Mutating a minibinder against a DUF503 protein

The target is a DUF503 domain-containing protein from the Terrabacteria group.

Target sequence: MVETTVRAIVGLLSVDLFISDALTLKDRRRVVKSLLDRLANRHNVAVADLGPDRANQATLAVTTVANEESHVHRVLDAALRLIKSEPRAVCESSSIEII

Starting binder: SDDDDNNDAKELALAAASLILAQLSGDVSDDNFTIDVDGDYVTVTKGDLVAIIPVSMAEVLAEAIKEALSQ

Predicted complex (target, then binder):
Amino acid sequence: MVETTVRAIVGLLSVDLFISDALTLKDRRRVVKSLLDRLANRHNVAVADLGPDRANQATLAVTTVANEESHVHRVLDAALRLIKSEPRAVCESSSIEII
Amino acid sequence: SDDDDNNDAKELALAAASLILAQLSGDVSDDNFTIDVDGDYVTVTKGDLVAIIPVSMAEVLAEAIKEALSQ
């Protein structure tokens, strides 16, 4: 049962952001799109902007899949650090869970 | 073949994005999804909800989520 012993492990990082300098939805989209693009380009992750459709708020989901739980955590931790490095947004809450 | 494979990848990416969005939002209504593929990435949009999924990851991620949900 060689190949059946390899299991895909999925991790989910959830982040709630406050985008303090966004005056319009266009300002919000600029910040969020920049974050999603950087996350997807720099890390092996799938990313989502979950809304809401308001200028100062964003909920992001970041997922990855790997064959080791430690690798999943390493990728999601790096993704979280990238998000926290964004000066136009404040991370109000975050959580990582294995699905 | 390539067109069919590309459509399959879009469906798998949509399934993965839908599961992620549903788990986080708690309220997934209908299938008003827009799918756009720009080479290396699939972008899925439903109203205010947007997901970007690497094409290389879409199949593995979708299968892993389906497996987890079938347990």

Every structure and binding outcome here is a computed prediction, with nothing measured.

1. In the binder, Ile53 on strand 3 rests against target Ala46, Leu61 on helix 2 touches target Val10 and Val65, and Ile20 on helix 1 has no regular target contact. Do p.Ile20Val, p.Ile53Leu and p.Leu61Phe make it stick better? No, predicted binding is worse than for the starting design, which remains the reference, meaning the best design so far. The variant has no reliable modeled position on the target. All three mutations stay hydrophobic, so shape or size may be the problem.

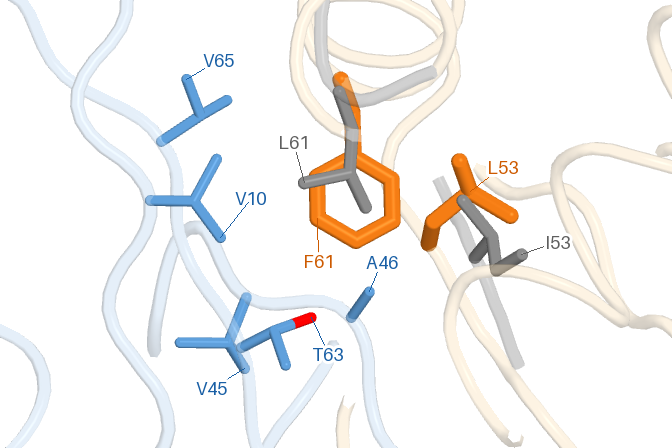
Binder mutations p.Leu61Phe and p.Ile53Leu, with old side chains gray, new ones orange, and target residues including Val10, Ala46 and Val65 blue. These views use one predicted model apiece and draw its polar contacts as dashes; a bond that most other predictions lack is treated as absent in the text.

2. Binder Val50, on strand 3, shares a backbone hydrogen bond with target Asp49, while binder Leu21, on helix 1, has no lasting target contact. How would p.Leu21Met with p.Val50Ala fare? It is predicted to be on par with the reference. Met21 stays out of contact and Ala50 keeps the hydrogen bond, presumably because pairing between backbones does not require valine's side chain.

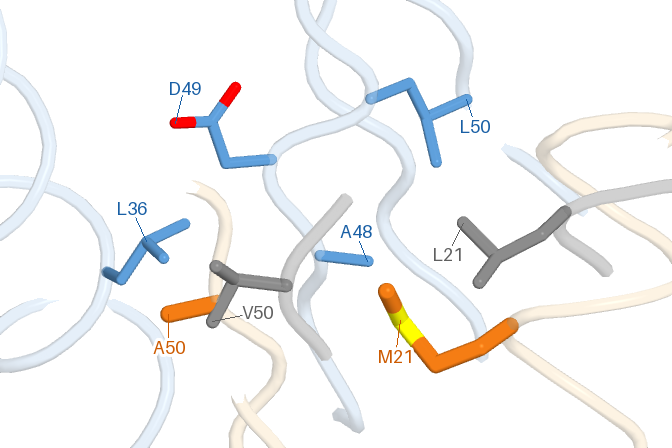
Binder mutations p.Val50Ala and p.Leu21Met, with target Leu36, Asp49 and Leu50.

3. On binder strand 3, Leu49 touches target Leu50, and Pro54 lies against target Val45 and Ala46. Are p.Leu49Gly and p.Pro54Phe, plus p.Leu21Arg off the interface, an upgrade or a downgrade? A predicted downgrade, with no dependable bound structure. Glycine removes a packing side chain, phenylalanine adds bulk and arginine introduces charge, and any of these could be responsible.

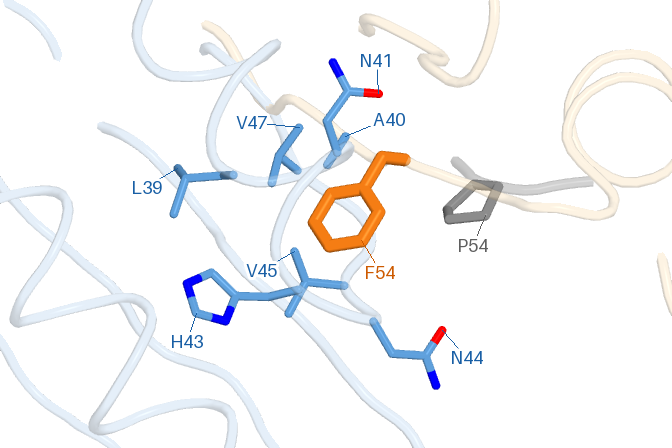
Binder p.Pro54Phe overlaid on the earlier design's pose, near target Ala40, Asn44 and Val45.

4. Does binding improve with p.Leu21Ser, off the interface, and p.Ile53Met, at the contact with target Ala46? No, it is predicted to worsen, and the binder's placement becomes uncertain. Branched isoleucine may support the strand better than methionine does, or a polar residue at position 21 may unsettle the binder's fold.

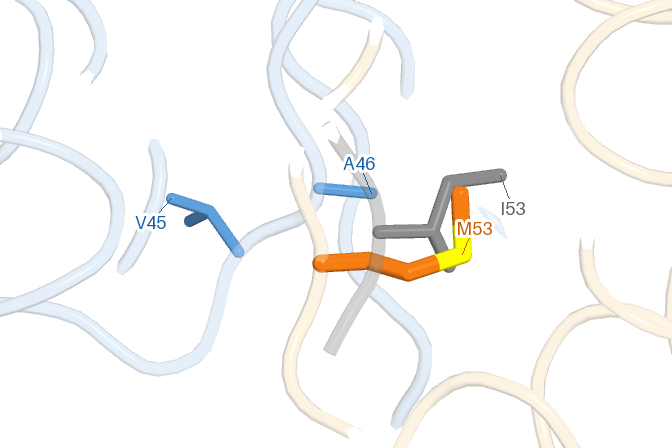
Binder p.Ile53Met beside target Val45 and Ala46.

5. The binder's loop residue Asp48 touches target Asp53, putting two negative charges together, while binder Leu24 has no regular target partner. Where would p.Leu24Thr and p.Asp48Met leave predicted binding? Likely level with the reference. Met48 still touches target Asp53 and removes the charge conflict, which suggests that this repulsion costs little.

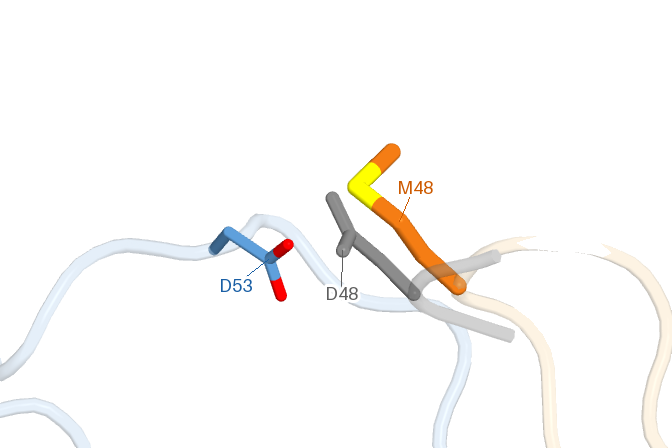
Binder p.Asp48Met beside target Asp53.

6. Binder Met57, on helix 2, nestles against target Asn44, Val45 and Val65, and binder Leu49 meets target Leu50. Is p.Leu49Ile with p.Met57Tyr a step up or down? A step down in the prediction, with no well-defined complex. A rigid aromatic ring may fit poorly where flexible methionine sits, although the mutation at position 49 could also contribute.

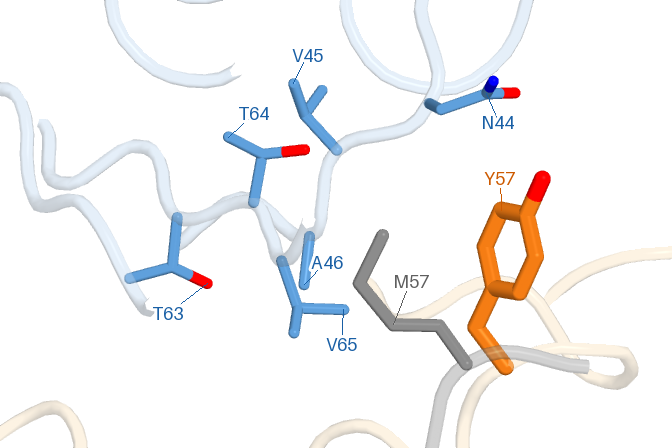
Binder p.Met57Tyr with target Asn44, Val45 and Val65.

7. Binder Asp48 touches target Asp53, binder Ala51 faces target Ala48, and binder Pro54 covers target Val45 and Ala46. Do p.Asp48Lys, p.Ala51Val and p.Pro54Tyr tighten binding? No, they are predicted to weaken it. The new contacts cannot be read reliably. Lysine could in principle attract the target's aspartate, but larger side chains at 51 and 54 may hold the paired strands apart.

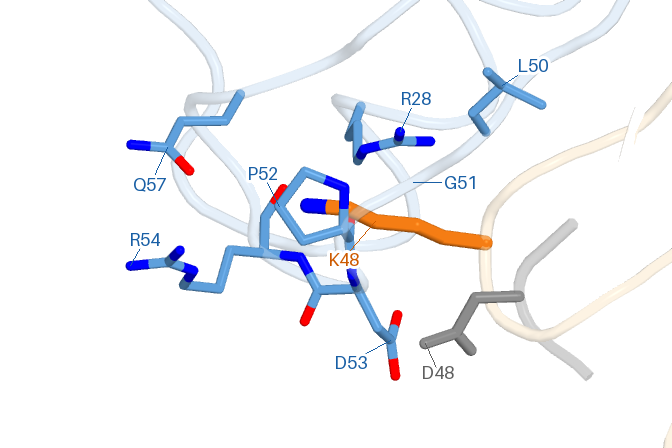
Binder p.Asp48Lys overlaid on the earlier design's pose, near target Pro52, Asp53 and Arg54.

8. Binder Leu24 makes no consistent target contact, and binder Leu49 leans on target Leu50. How would a design carrying p.Leu24Val and p.Leu49Phe compare? Its computed binding roughly matches the reference. Val24 now touches target Leu12 and Leu50, and Phe49 retains the contact with target Leu50. Position 49 apparently has room for a ring, but the added packing brings no clear benefit.

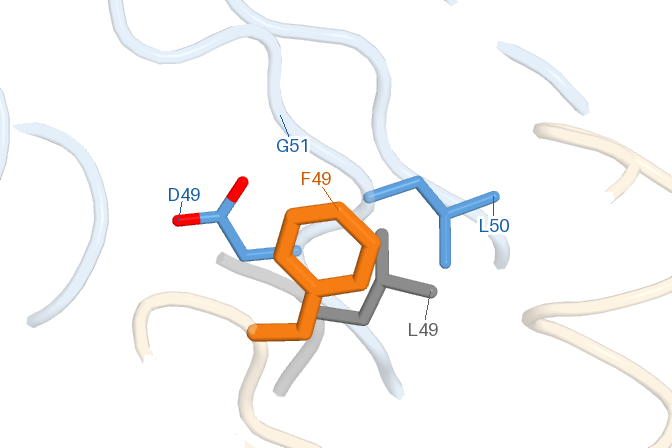
Binder p.Leu49Phe with target Asp49, Leu50 and Gly51.

9. Binder Val50 pairs with the backbone of target Asp49, and binder Met57 contacts target Asn44, Val45 and Val65. Is p.Val50Lys with p.Met57His an upgrade or a downgrade? A modeled downgrade, without a trustworthy binding arrangement. Polar histidine may be a poor partner for the two target valines, though its effect cannot be separated from the lysine's.

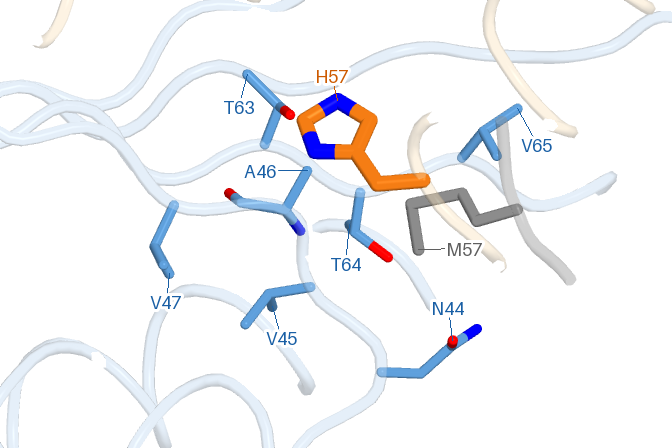
Binder p.Met57His overlaid on the earlier design's pose, near target Asn44, Val45 and Val65.

10. Along binder helix 2, Met57 sits on target Asn44, Val45 and Val65, while Ala64 only grazes target Ala8, Val10 and Val65. Do p.Met57Val and p.Ala64Gln help the binder hold on? No, predicted binding falls, and no clear docking position emerges. Valine may lack methionine's reach, and glutamine may be too large or polar for that hydrophobic surface.

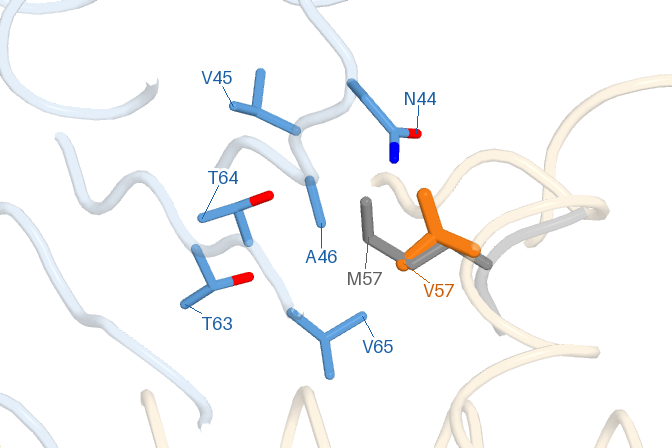
Binder p.Met57Val with target Asn44, Val45 and Val65.

11. What would happen with p.Val50Asn, at the backbone link to target Asp49, and p.Pro54Ile, at the contact with target Val45 and Ala46? Binding is expected to be worse than the reference, which is still the starting design. The modeled complex is too uncertain to show why. Asparagine generally favors strands less than valine does, and isoleucine may not reproduce proline's compact fit.

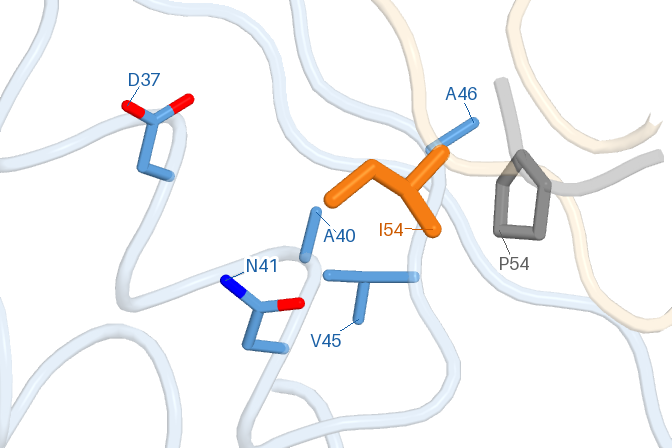
Binder p.Pro54Ile overlaid on the earlier design's pose, near target Ala40, Val45 and Ala46.

12. Binder Leu49 touches target Leu50, while binder Val50 contributes only its backbone bond to target Asp49. Is p.Leu49Arg with p.Val50Met a gain or a loss? A predicted gain, and this design becomes the reference. The binder shifts, and Arg49 lies along target Asp49, Leu50 and Gly51, forming a salt bridge with target Asp53. Met50 keeps the backbone bond and reaches target Lys33 and Leu36. The close charge pairing of binder Asp48 and target Asp53 also disappears. Longer reach and better charge matching may both help.

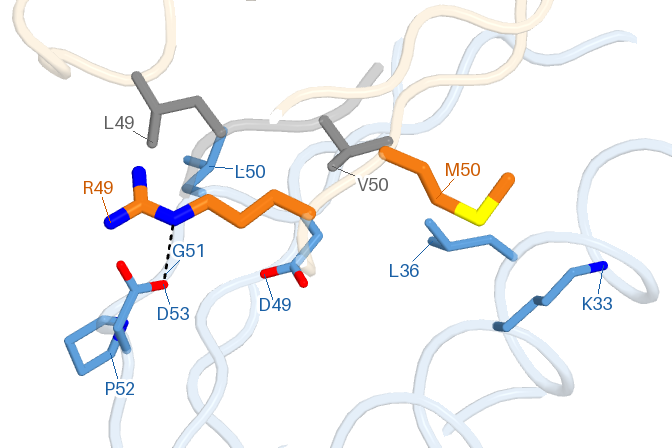
Binder p.Val50Met and p.Leu49Arg with target Lys33, Leu36, Leu50 and Asp53.

13. Binder Ile52 pairs its backbone with target Val47 and packs among target Leu36, Asp37, Ala40 and Val47. Binder Ala13, on helix 1, has no regular target contact. Do p.Ala13Leu and p.Ile52Leu improve binding? No, the prediction stays roughly where it was, and neither is kept. Leu13 reaches target Thr63, and binder Lys10 and Leu12 pick up target Ile99 and Leu50, respectively. However, Leu52 loses target Asp37, and binder Asp5 approaches the similarly charged target Asp16. These changes may cancel out.

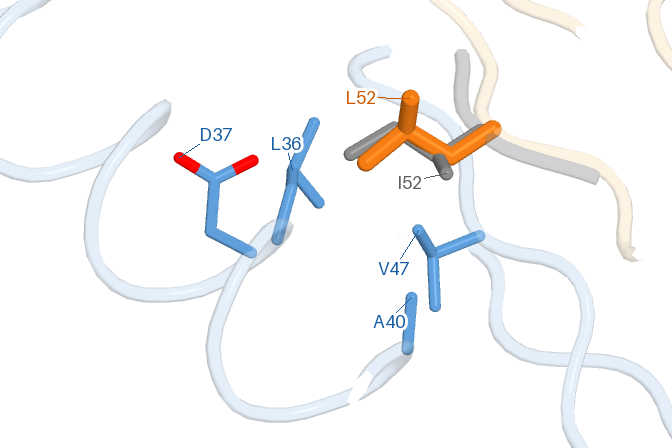
Binder p.Ile52Leu with target Leu36, Asp37, Ala40 and Val47.

14. Binder Ala51 meets target Ala48, binder Leu61 touches target Val10, and binder Ala68 just brushes target Ile99. How would p.Ala51Arg, p.Leu61Phe and p.Ala68Pro fare? Far worse than the reference, by prediction, with no credible placement on the target. Arginine and phenylalanine could crowd the interface, and proline could disrupt the end of helix 2.

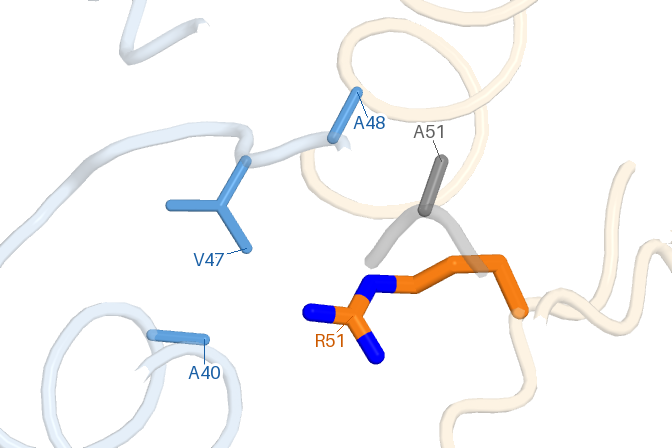
Binder p.Ala51Arg overlaid on the earlier design's pose, near target Ala40, Val47 and Ala48.

15. Binder Arg49 runs along target Asp49 to Gly51 and bridges to target Asp53, while binder Ile53 and Pro54 together cover target Val45 and Ala46. Are p.Arg49Gln, p.Ile53Leu and p.Pro54Tyr an upgrade or a downgrade? A large predicted downgrade, leaving the bound structure unresolved. Glutamine cannot form the salt bridge, and the other two mutations may spoil the fit at the strand's end.

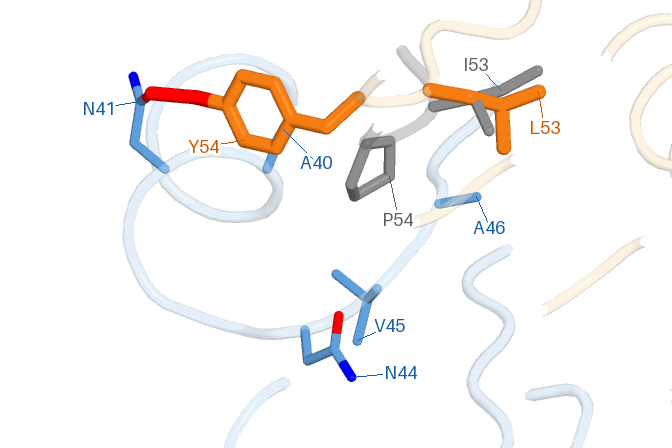
Binder p.Pro54Tyr and p.Ile53Leu with target Ala40, Val45 and Ala46.

16. Binder Arg49 pairs with target Asp53, and binder Met50 reaches target Lys33 and Leu36. Do p.Arg49Glu and p.Met50Ile make the binder stick better? No, modeled binding is worse. Glu49 touches only target Leu50, and Ile50 holds on to target Asp49 but loses both contacts with the target helix. Binder Asp48 again sits near the negative charge of target Asp53. Undoing the gains of design 12 plausibly outweighs new contacts elsewhere, with target Asn41 and Val65.

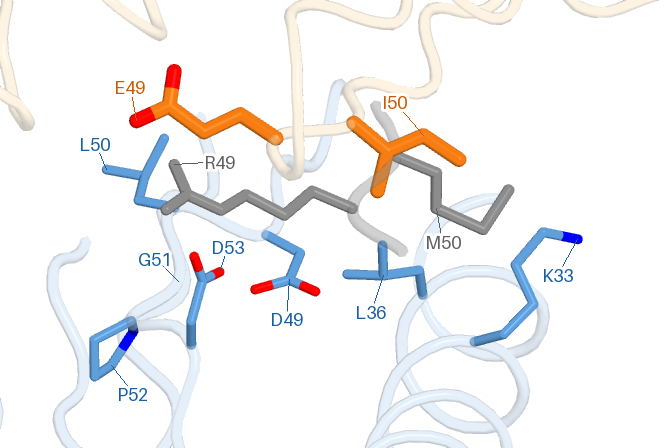
Binder p.Met50Ile and p.Arg49Glu with target Lys33, Leu36, Asp49 and Asp53.

17. Binder Tyr41, on strand 2, lies against target Ala40 and hydrogen bonds to its backbone, while binder Asp3 and Ala13 lack consistent target partners. How would p.Asp3Glu, p.Ala13Leu and p.Tyr41Asn compare? Predicted binding is far better, making this the new reference. Leu13 packs against target Ala48 and Thr63, Asn41 only skims target Ala40 and Asn41, and Glu3 stays free. The binder shifts, and its Asn6 touches target Leu12 and hydrogen bonds to target Ser14. Better seating of helix 1 on the target's sheet may outweigh two apparent costs: binder Arg49 loses its salt bridge and some packing, and binder Asp5 nears target Asp16. Leu13 cannot take sole credit, since design 13 also carries it and shows no gain.

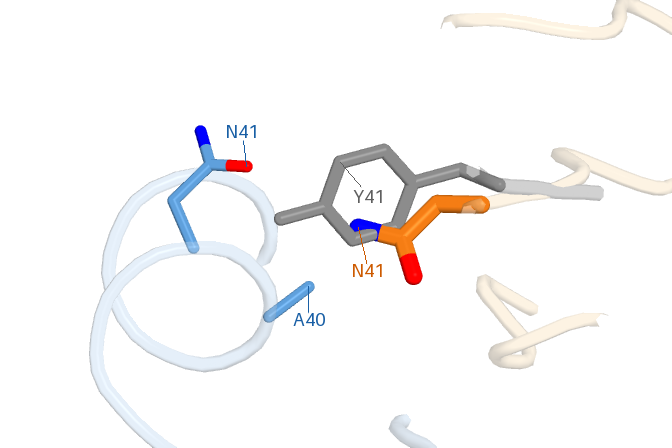
Binder p.Tyr41Asn beside target Ala40 and Asn41.

18. On binder helix 1, Lys10 touches target Leu12 and Ile99 and forms a salt bridge with target Glu97, while the binder's own Leu12 meets target Leu50. Is p.Lys10Leu with p.Leu12Phe an upgrade or a downgrade? A predicted upgrade, and both are kept. Leu10 preserves the packing without the salt bridge, and Phe12 spans target Ala48 and Leu50. The Asn41 residues of the two chains now share a hydrogen bond, and binder Ile52 and Leu61 regain target Asp37 and Val65, respectively. Binder Asp5 leaves target Asp16, though binder Asn6 loses its bond to target Ser14 and binder Ala9 its contact with target Leu50. Fuller hydrophobic coverage of the sheet is a plausible reason for the gain.

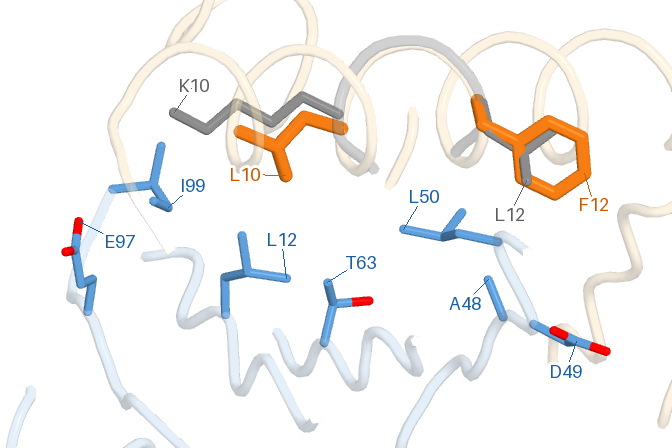
Binder p.Lys10Leu and p.Leu12Phe with target Leu12, Ala48, Leu50, Glu97 and Ile99.

Design 18 is the best overall and is predicted to bind far better than the start. It carries p.Asp3Glu, p.Lys10Leu, p.Leu12Phe, p.Ala13Leu, p.Tyr41Asn, p.Leu49Arg and p.Val50Met.

Final binder: SDEDDNNDALEFLLAAASLILAQLSGDVSDDNFTIDVDGDNVTVTKGDRMAIIPVSMAEVLAEAIKEALSQ

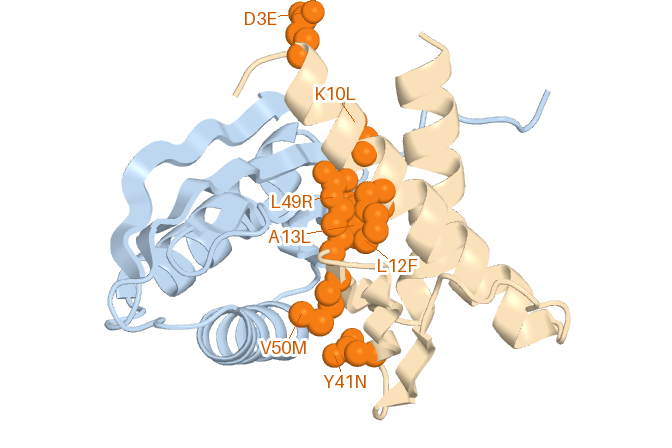
The final complex, with the target pale blue, the binder pale orange, and side chains that differ from the start as orange spheres.

Against this target, the predictions favor a binder that pairs with a strand and covers the neighboring sheet with hydrophobic side chains. Binder positions 50 and 52 supply the backbone bonds to target Asp49 and Val47, with methionine and isoleucine there also reaching the target helix. Arg49 is favored together with Met50, although its salt bridge appears dispensable. On helix 1, Leu10, Phe12 and Leu13 cover target Leu12, Ala48, Leu50, Thr63 and Ile99. The binder's asparagines at 6 and 41 add hydrogen bonds to target Glu97 and Asn41.

The predictions also favor keeping the binder's small Ala51, branched Ile53, compact Pro54, flexible Met57 and aliphatic Leu61. Every design altering one of them fares worse, though always with other mutations present. The changes that look best avoided are extra bulk at 51 or 54, a ring or shorter side chain at 57, and an acidic residue at 49 combined with less reach at 50.